The antibody Fv described here covered a surface of β-strands and adjoining loops on its target, a TOBE domain-containing protein from Hydrogenimonas sp. All structures and binding effects were predicted by computation, and none was measured experimentally.

Target sequence (possibly a single domain of the protein): MNRIPATLTRIETFEGVSQLFFDADGTSLTMVGLELPKGAKVGATVTLGIKATHIIPARDIPEEMAISNALPVHIETIEKGHILSVVILRFDEIPLEAIVPADIFESLGLQENEKGYALFQASELSILEILP

Starting Fv: VH: EVQLQESGPSLVKPSQTLSLTCSVTGDAVTGHDRSWIRKFPGNKLEYMGYIKLNGRTVYHPSLKSRISITRDTSKNQYYLQLNSVTTEDTATYYCARHHKGYWGQGTSVTVSS VL: DIVLTQSPATLSVTPGDSVSLSCRASQSIQINLHWYQQKSHESPRLLIKYATKSLSGIPSRFSGSGSGTDFTLSINSVETEDFGMYFCQQDFSSSYTFGGGTKLEIK

Predicted complex (target, then binder):
Amino acid sequence: MNRIPATLTRIETFEGVSQLFFDADGTSLTMVGLELPKGAKVGATVTLGIKATHIIPARDIPEEMAISNALPVHIETIEKGHILSVVILRFDEIPLEAIVPADIFESLGLQENEKGYALFQASELSILEILP
Amino acid sequence: EVQLQESGPSLVKPSQTLSLTCSVTGDAVTGHDRSWIRKFPGNKLEYMGYIKLNGRTVYHPSLKSRISITRDTSKNQYYLQLNSVTTEDTATYYCARHHKGYWGQGTSVTVSS
Amino acid sequence: DIVLTQSPATLSVTPGDSVSLSCRASQSIQINLHWYQQKSHESPRLLIKYATKSLSGIPSRFSGSGSGTDFTLSINSVETEDFGMYFCQQDFSSSYTFGGGTKLEIK
């Protein structure tokens, strides 16, 4: 489980659906869900979670795709397996792990020390912890 | 260290196009939203617009018909183009990175015959 | 457009005074309100983000409060280096706007 510290900056709720917005060191992130965690209020400091299998590494941000979240990252290491690759990404000082099919990732041509993006959907982002 | 530096002409004639460059060092121009802001005589600030990570732009409605913000990843620069300027466009122009407090020094532009 | 109205337009004070600068939004912007200081011949300096969060290196005499439509920047015991312009700025809507500014001057 990847962990990202952030500030909850905005909450929108309509007919039982909530969208939450966060600032992660100058990058905006969003989450959607049906229930607010207890203590979730605007201004809260939180730890966000995203599973490694839900991160899509990308060379560029697609212009014509409904992608909710994008983090600018540095490709730190690529551990190529037969079926899966484990890719360590770095968002500022935060390491992120992505687990993707090896052949699909290789087709991107991204190499270690290159810049790229970590893409993921708002529905795959969660609050792991609300800090006091 | 992140640094932003504006460059361009200090004097532009009315009806011409103002073109400014922001040179970025210390981070990638495509890694953050990139803004242009100007300060008028009289200490009024206007958020002119910005280019997002995905390359899409948002412009102040009063400028939308004559403003363009673009970027060049290979040069690590982004640009302001303001068409059909008038004396009302006389201002100090800043490039900035959204919400991190990184601003250029600003460049003074006078629109005059 | 979301209009930010700052008051007063000018605030004349003696060093050591404590002051409050007001910013009022034309609609709720939750906490998406940021405060900048701009001294003569300098670029704007971000002091407070998201209504209350001070940036690193900002003196503790600066504090922000409020949410929704009414926001305050407080300066506890003004120092001579604090004189200059103060602006609020919102990013709640995609069309970002600044307030008209408050000039803090020596008297």

The prefixes H: and L: mark the binder's heavy and light chains, and unprefixed residues belong to the target. Numbering is sequential along each chain and follows no antibody scheme. Each design was made from, and compared with, the best one so far, called the current lead.

The first design, L:I31V, shortened a CDR-L1 isoleucine that rested against T9 and V42. Its effect was a large drop in predicted binding. No reliable bound arrangement emerged, so the loss could not be traced to particular contacts, and the starting Fv remained the lead.

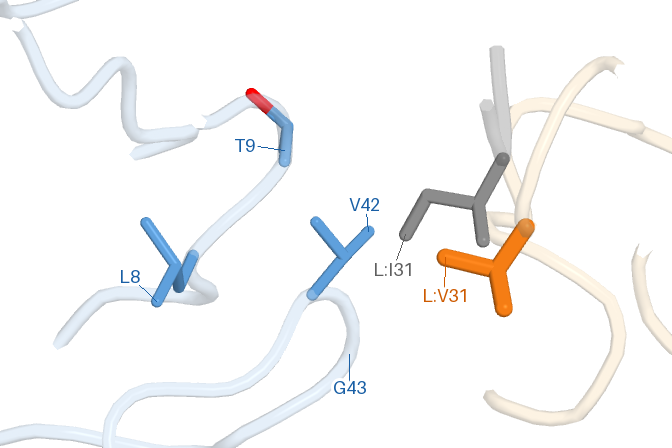
The L:I31V site beside T9 and V42, with the old side chain in gray, the new one in orange and target residues in blue. These views use one predicted model apiece and draw its polar contacts as dashes; the description keeps to bonds found in a majority of the models.

L:Y50I replaced a CDR-L2 tyrosine that lay against T9 and D23. With this substitution, the complex was predicted to form less readily. The isoleucine touched T7 and T9 but no longer D23, while H:L53 gained contact with Y117. A shorter side chain without a hydroxyl was probably a poorer neighbor for the aspartate.

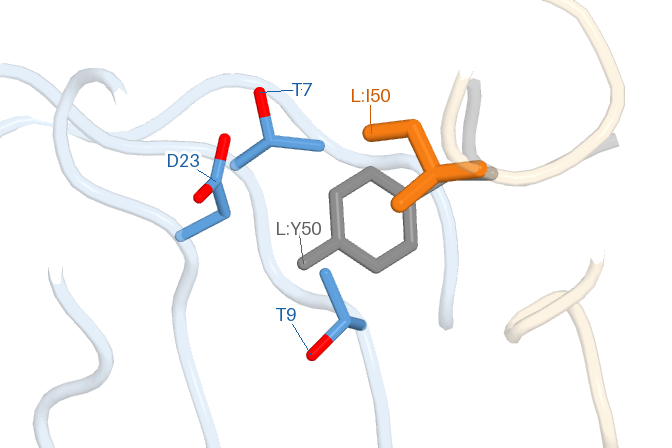
L:Y50I with target residues T7, T9 and D23.

H:L53I moved the branch point of a CDR-H2 side chain that packed against I61. The variant was expected to bind about as well as the current lead and was not kept. Isoleucine preserved the I61 contact, suggesting that either aliphatic shape suited this spot. Elsewhere, H:A28 lost touch with K115.

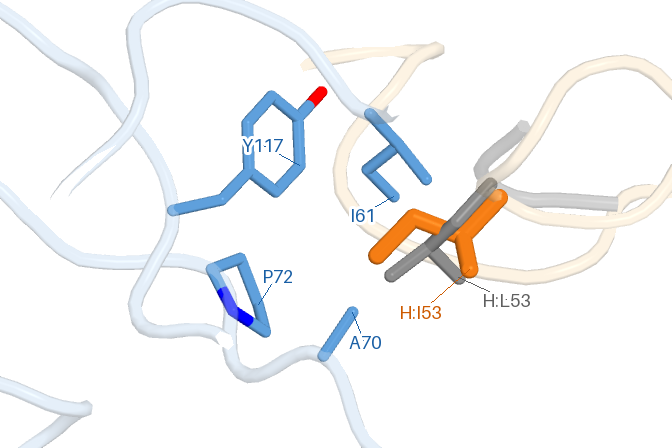
H:L53I with target residues I61, A70, P72 and Y117.

In CDR-H1, H:R34Y replaced an arginine that had no persistent contact with the target. The substitution left predicted binding essentially as it was and was set aside. Tyrosine did not engage the target either, which probably explains the indifference, although H:A28 again parted from K115.

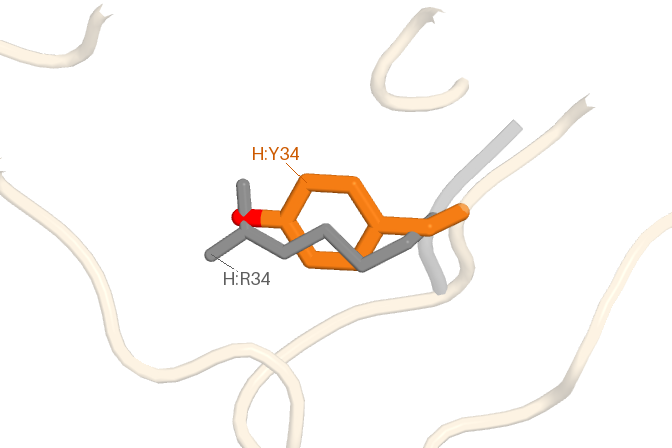
The H:R34Y site, with no target residue near enough to be drawn.

H:T30F altered a CDR-H1 threonine that hydrogen-bonded to Y117 through both its backbone and its side chain. The resulting complex was computed to form less readily. Phenylalanine only grazed Y117, and the hydrogen bonds disappeared along with the contact between H:A28 and K115. The bulky ring offered no polar group and may have pushed the backbone away from its partner.

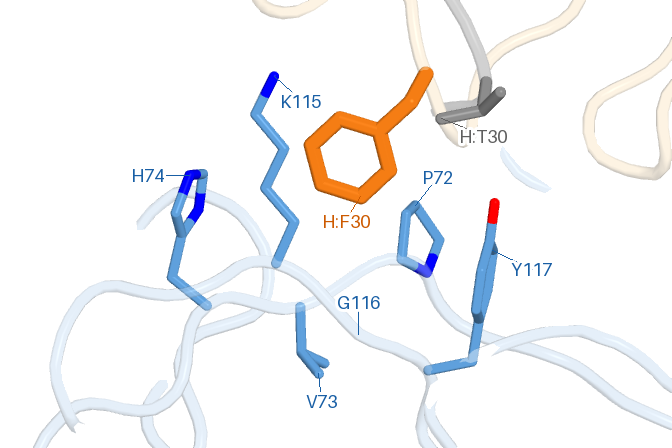
H:T30F with target residues including P72, K115 and Y117.

H:H99K exchanged a CDR-H3 histidine that lacked any stable target contact. This variant was predicted to bind more tightly and became the current lead. The lysine hydrogen-bonded to S28, and L:Y50 gained a hydrogen bond to D23, while L:K49 gave up its salt bridge to that aspartate. In later models of the lead, H:K99 itself paired with D23. A long, positively charged side chain apparently suited this polar, acidic patch.

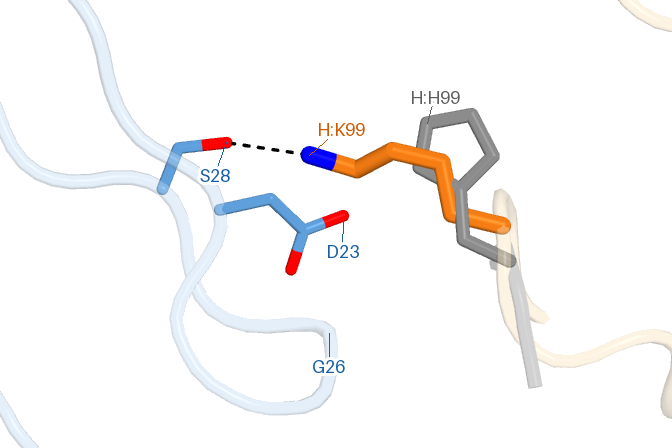
H:H99K with target residues D23, G26 and S28.

H:G31F added a side chain where a CDR-H1 glycine had only brushed P72. The substitution boosted predicted binding and joined H:H99K in the lead. The ring settled against P72, K115 and Y117. It probably covered nonpolar surface that glycine had left open, since proline and tyrosine rings and the aliphatic stem of lysine all make good partners for an aromatic group.

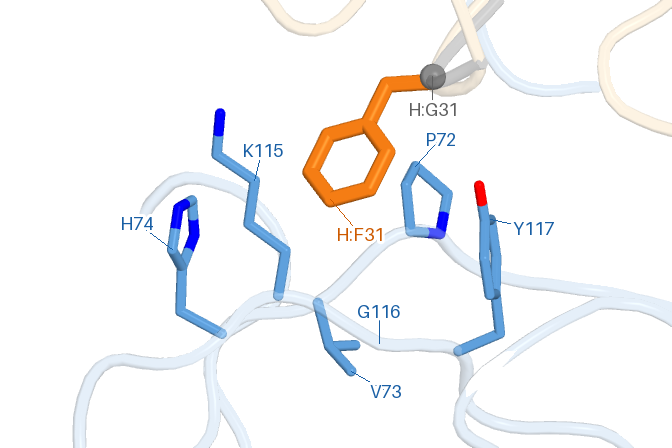
H:G31F with target residues including P72, K115 and Y117.

L:I31V was then tested on this new background, where the isoleucine still contacted T9 and V42. The complex was predicted to form about as readily as that of the current lead, and isoleucine was retained. Valine kept those contacts. New ones linked H:K99 to G26, L:Q30 to V42 and, by a hydrogen bond, L:K53 to T45, whereas the salt bridge from H:K99 to D23 was lost. The contrast with the first design suggested that the improved heavy chain made the interface more tolerant of this substitution.

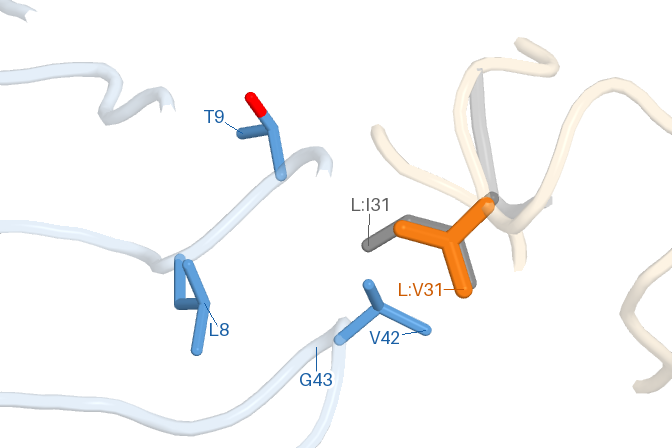
L:I31V with target residues L8, T9, V42 and G43.

H:F31W enlarged the ring that sat against P72, K115 and Y117. The variant was expected to bind less tightly than the current lead. Tryptophan kept these neighbors and also reached V73 and H74, so the contacts did not explain the decline. The larger indole may have fitted the site less comfortably.

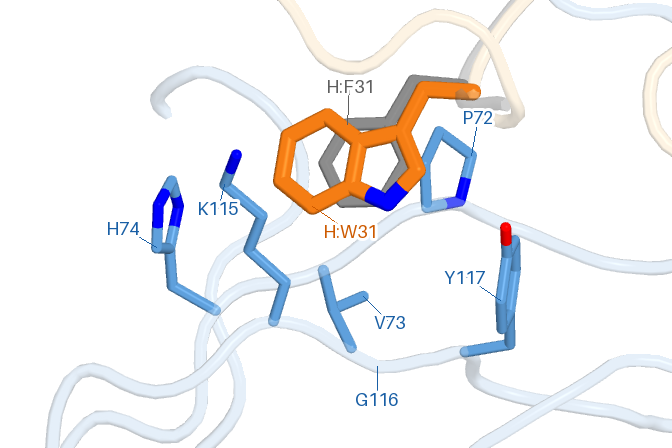
H:F31W with target residues P72, V73, H74, K115 and Y117.

H:V58Y changed a CDR-H2 valine that made no lasting contact with the target. It left predicted binding about where it was and was not adopted. The tyrosine also found no partner, consistent with a position outside the interface, though H:K100 lost its packing against G26.

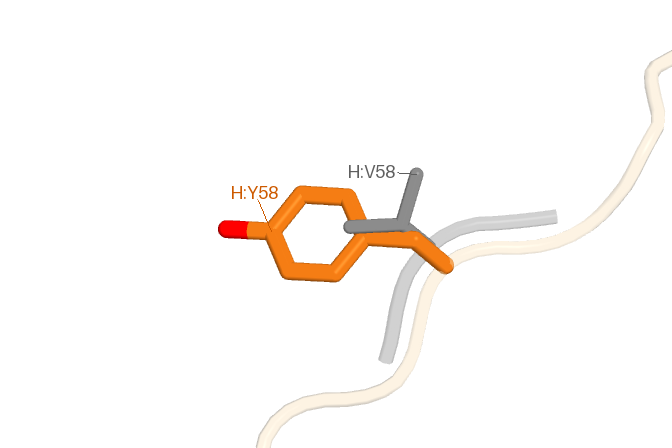
The H:V58Y site, with no target residue within drawing range.

H:K99L removed the charge from the lysine that formed a salt bridge with D23. With leucine in place, the complex was predicted to form less readily. The new residue held no stable target contact, and the hydrogen bond from L:Y50 to D23 also vanished. Like the original histidine, leucine probably lacked the reach and the firm positive charge that this patch favored.

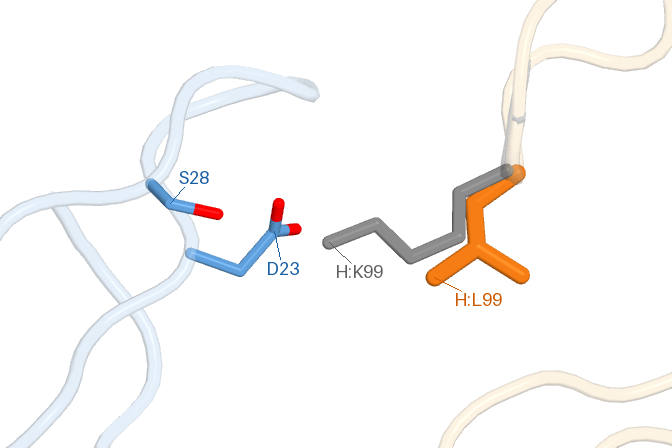
H:K99L with target residues D23 and S28.

H:T30D placed an acidic group at the threonine that hydrogen-bonded to Y117. The variant was computed to bind more tightly and became the current lead. Aspartate kept the backbone and side-chain hydrogen bonds and added a salt bridge to K115, while H:A28 lost contact with that lysine. Unlike phenylalanine, it was small and polar enough to preserve the existing bonds, and its complementary charge was the likely source of the gain.

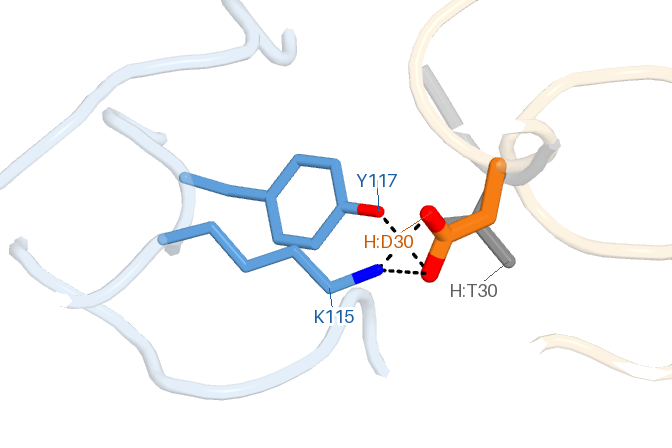
H:T30D with target residues K115 and Y117.

L:F92Y added a hydroxyl to a CDR-L3 phenylalanine that lay against R10 and hydrogen-bonded to it through the backbone. The substitution left predicted binding roughly unchanged, so phenylalanine stayed. Tyrosine maintained these interactions and formed a hydrogen bond to E12. That bond may have done little more than replace the bonds both groups made with water.

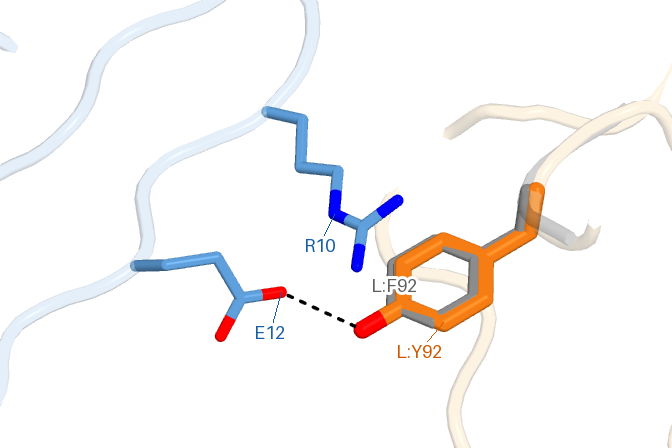
L:F92Y with target residues R10 and E12.

L:Q30M replaced a CDR-L1 glutamine that packed against R10 and hydrogen-bonded to the backbone of I11. The altered binder was predicted to form its complex less readily. Methionine touched R10 and V42, but the bond to I11 was gone, as was the one from L:N32 to the backbone of T9. The added nonpolar contact apparently could not make up for these links to the target strand.

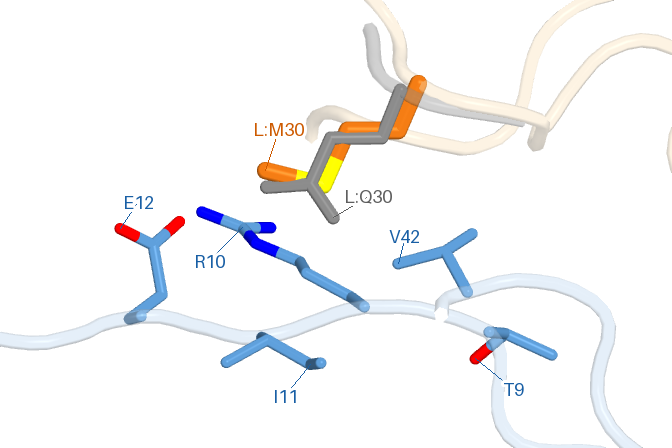
L:Q30M with target residues including T9, R10, I11 and V42.

H:K99R substituted another basic residue for the lysine paired with D23. The variant was expected to bind as well as the current lead, which was therefore kept. Arginine lay against G26 and hydrogen-bonded to S28 without forming the salt bridge. A long cationic side chain in this region thus seemed to matter more than any particular pairing.

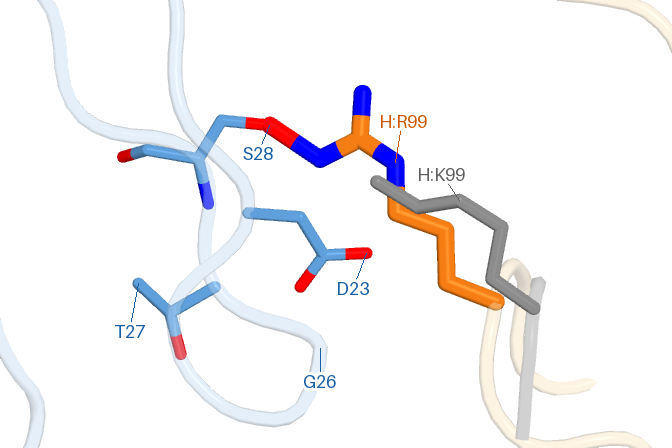
H:K99R with target residues D23, G26, T27 and S28.

The best design overall carried H:T30D/H:G31F/H:H99K and an unchanged light chain. It was predicted to bind far better than the starting Fv, and its interface was modelled with confidence.

Final Fv: VH: EVQLQESGPSLVKPSQTLSLTCSVTGDAVDFHDRSWIRKFPGNKLEYMGYIKLNGRTVYHPSLKSRISITRDTSKNQYYLQLNSVTTEDTATYYCARHKKGYWGQGTSVTVSS VL: DIVLTQSPATLSVTPGDSVSLSCRASQSIQINLHWYQQKSHESPRLLIKYATKSLSGIPSRFSGSGSGTDFTLSINSVETEDFGMYFCQQDFSSSYTFGGGTKLEIK

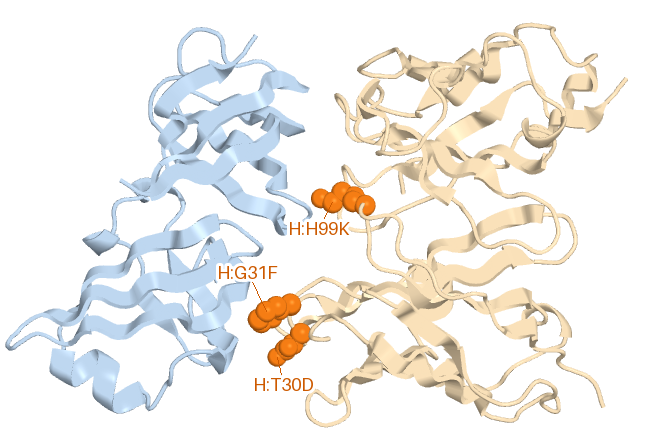
The whole final complex, with the target in pale blue, the binder in pale orange and the side chains changed by H:T30D/H:G31F/H:H99K as orange spheres.

On the heavy chain, the predictions favored a small acidic residue, H:D30, to pair with K115 and hydrogen-bond to Y117. Next to it they favored a medium-sized aromatic ring, H:F31, which in the final model covered P72, V73, H74, K115 and Y117. Lysine or arginine at H:99 suited the patch around D23 and S28, and leucine or isoleucine at H:53 suited I61. H:K100 paired with D25, H:N54 touched I61 and H:R56 bonded to the E63 backbone, but these positions were never varied.

On the light chain, the predictions favored keeping the polar L:Q30, which together with L:N32 bonded to the target backbone at I11 and T9. They also favored L:Y50 beside T9 and D23, and accepted phenylalanine or tyrosine at L:92 against R10. Isoleucine was the safer choice at L:31, since valine was tolerated only on the improved background. The substitutions to avoid were those that traded polar contacts for hydrophobic side chains at H:30, H:99, L:30 or L:50, or enlarged H:31 to tryptophan. Tyrosines at H:34 and H:58, away from the target, brought no predicted benefit.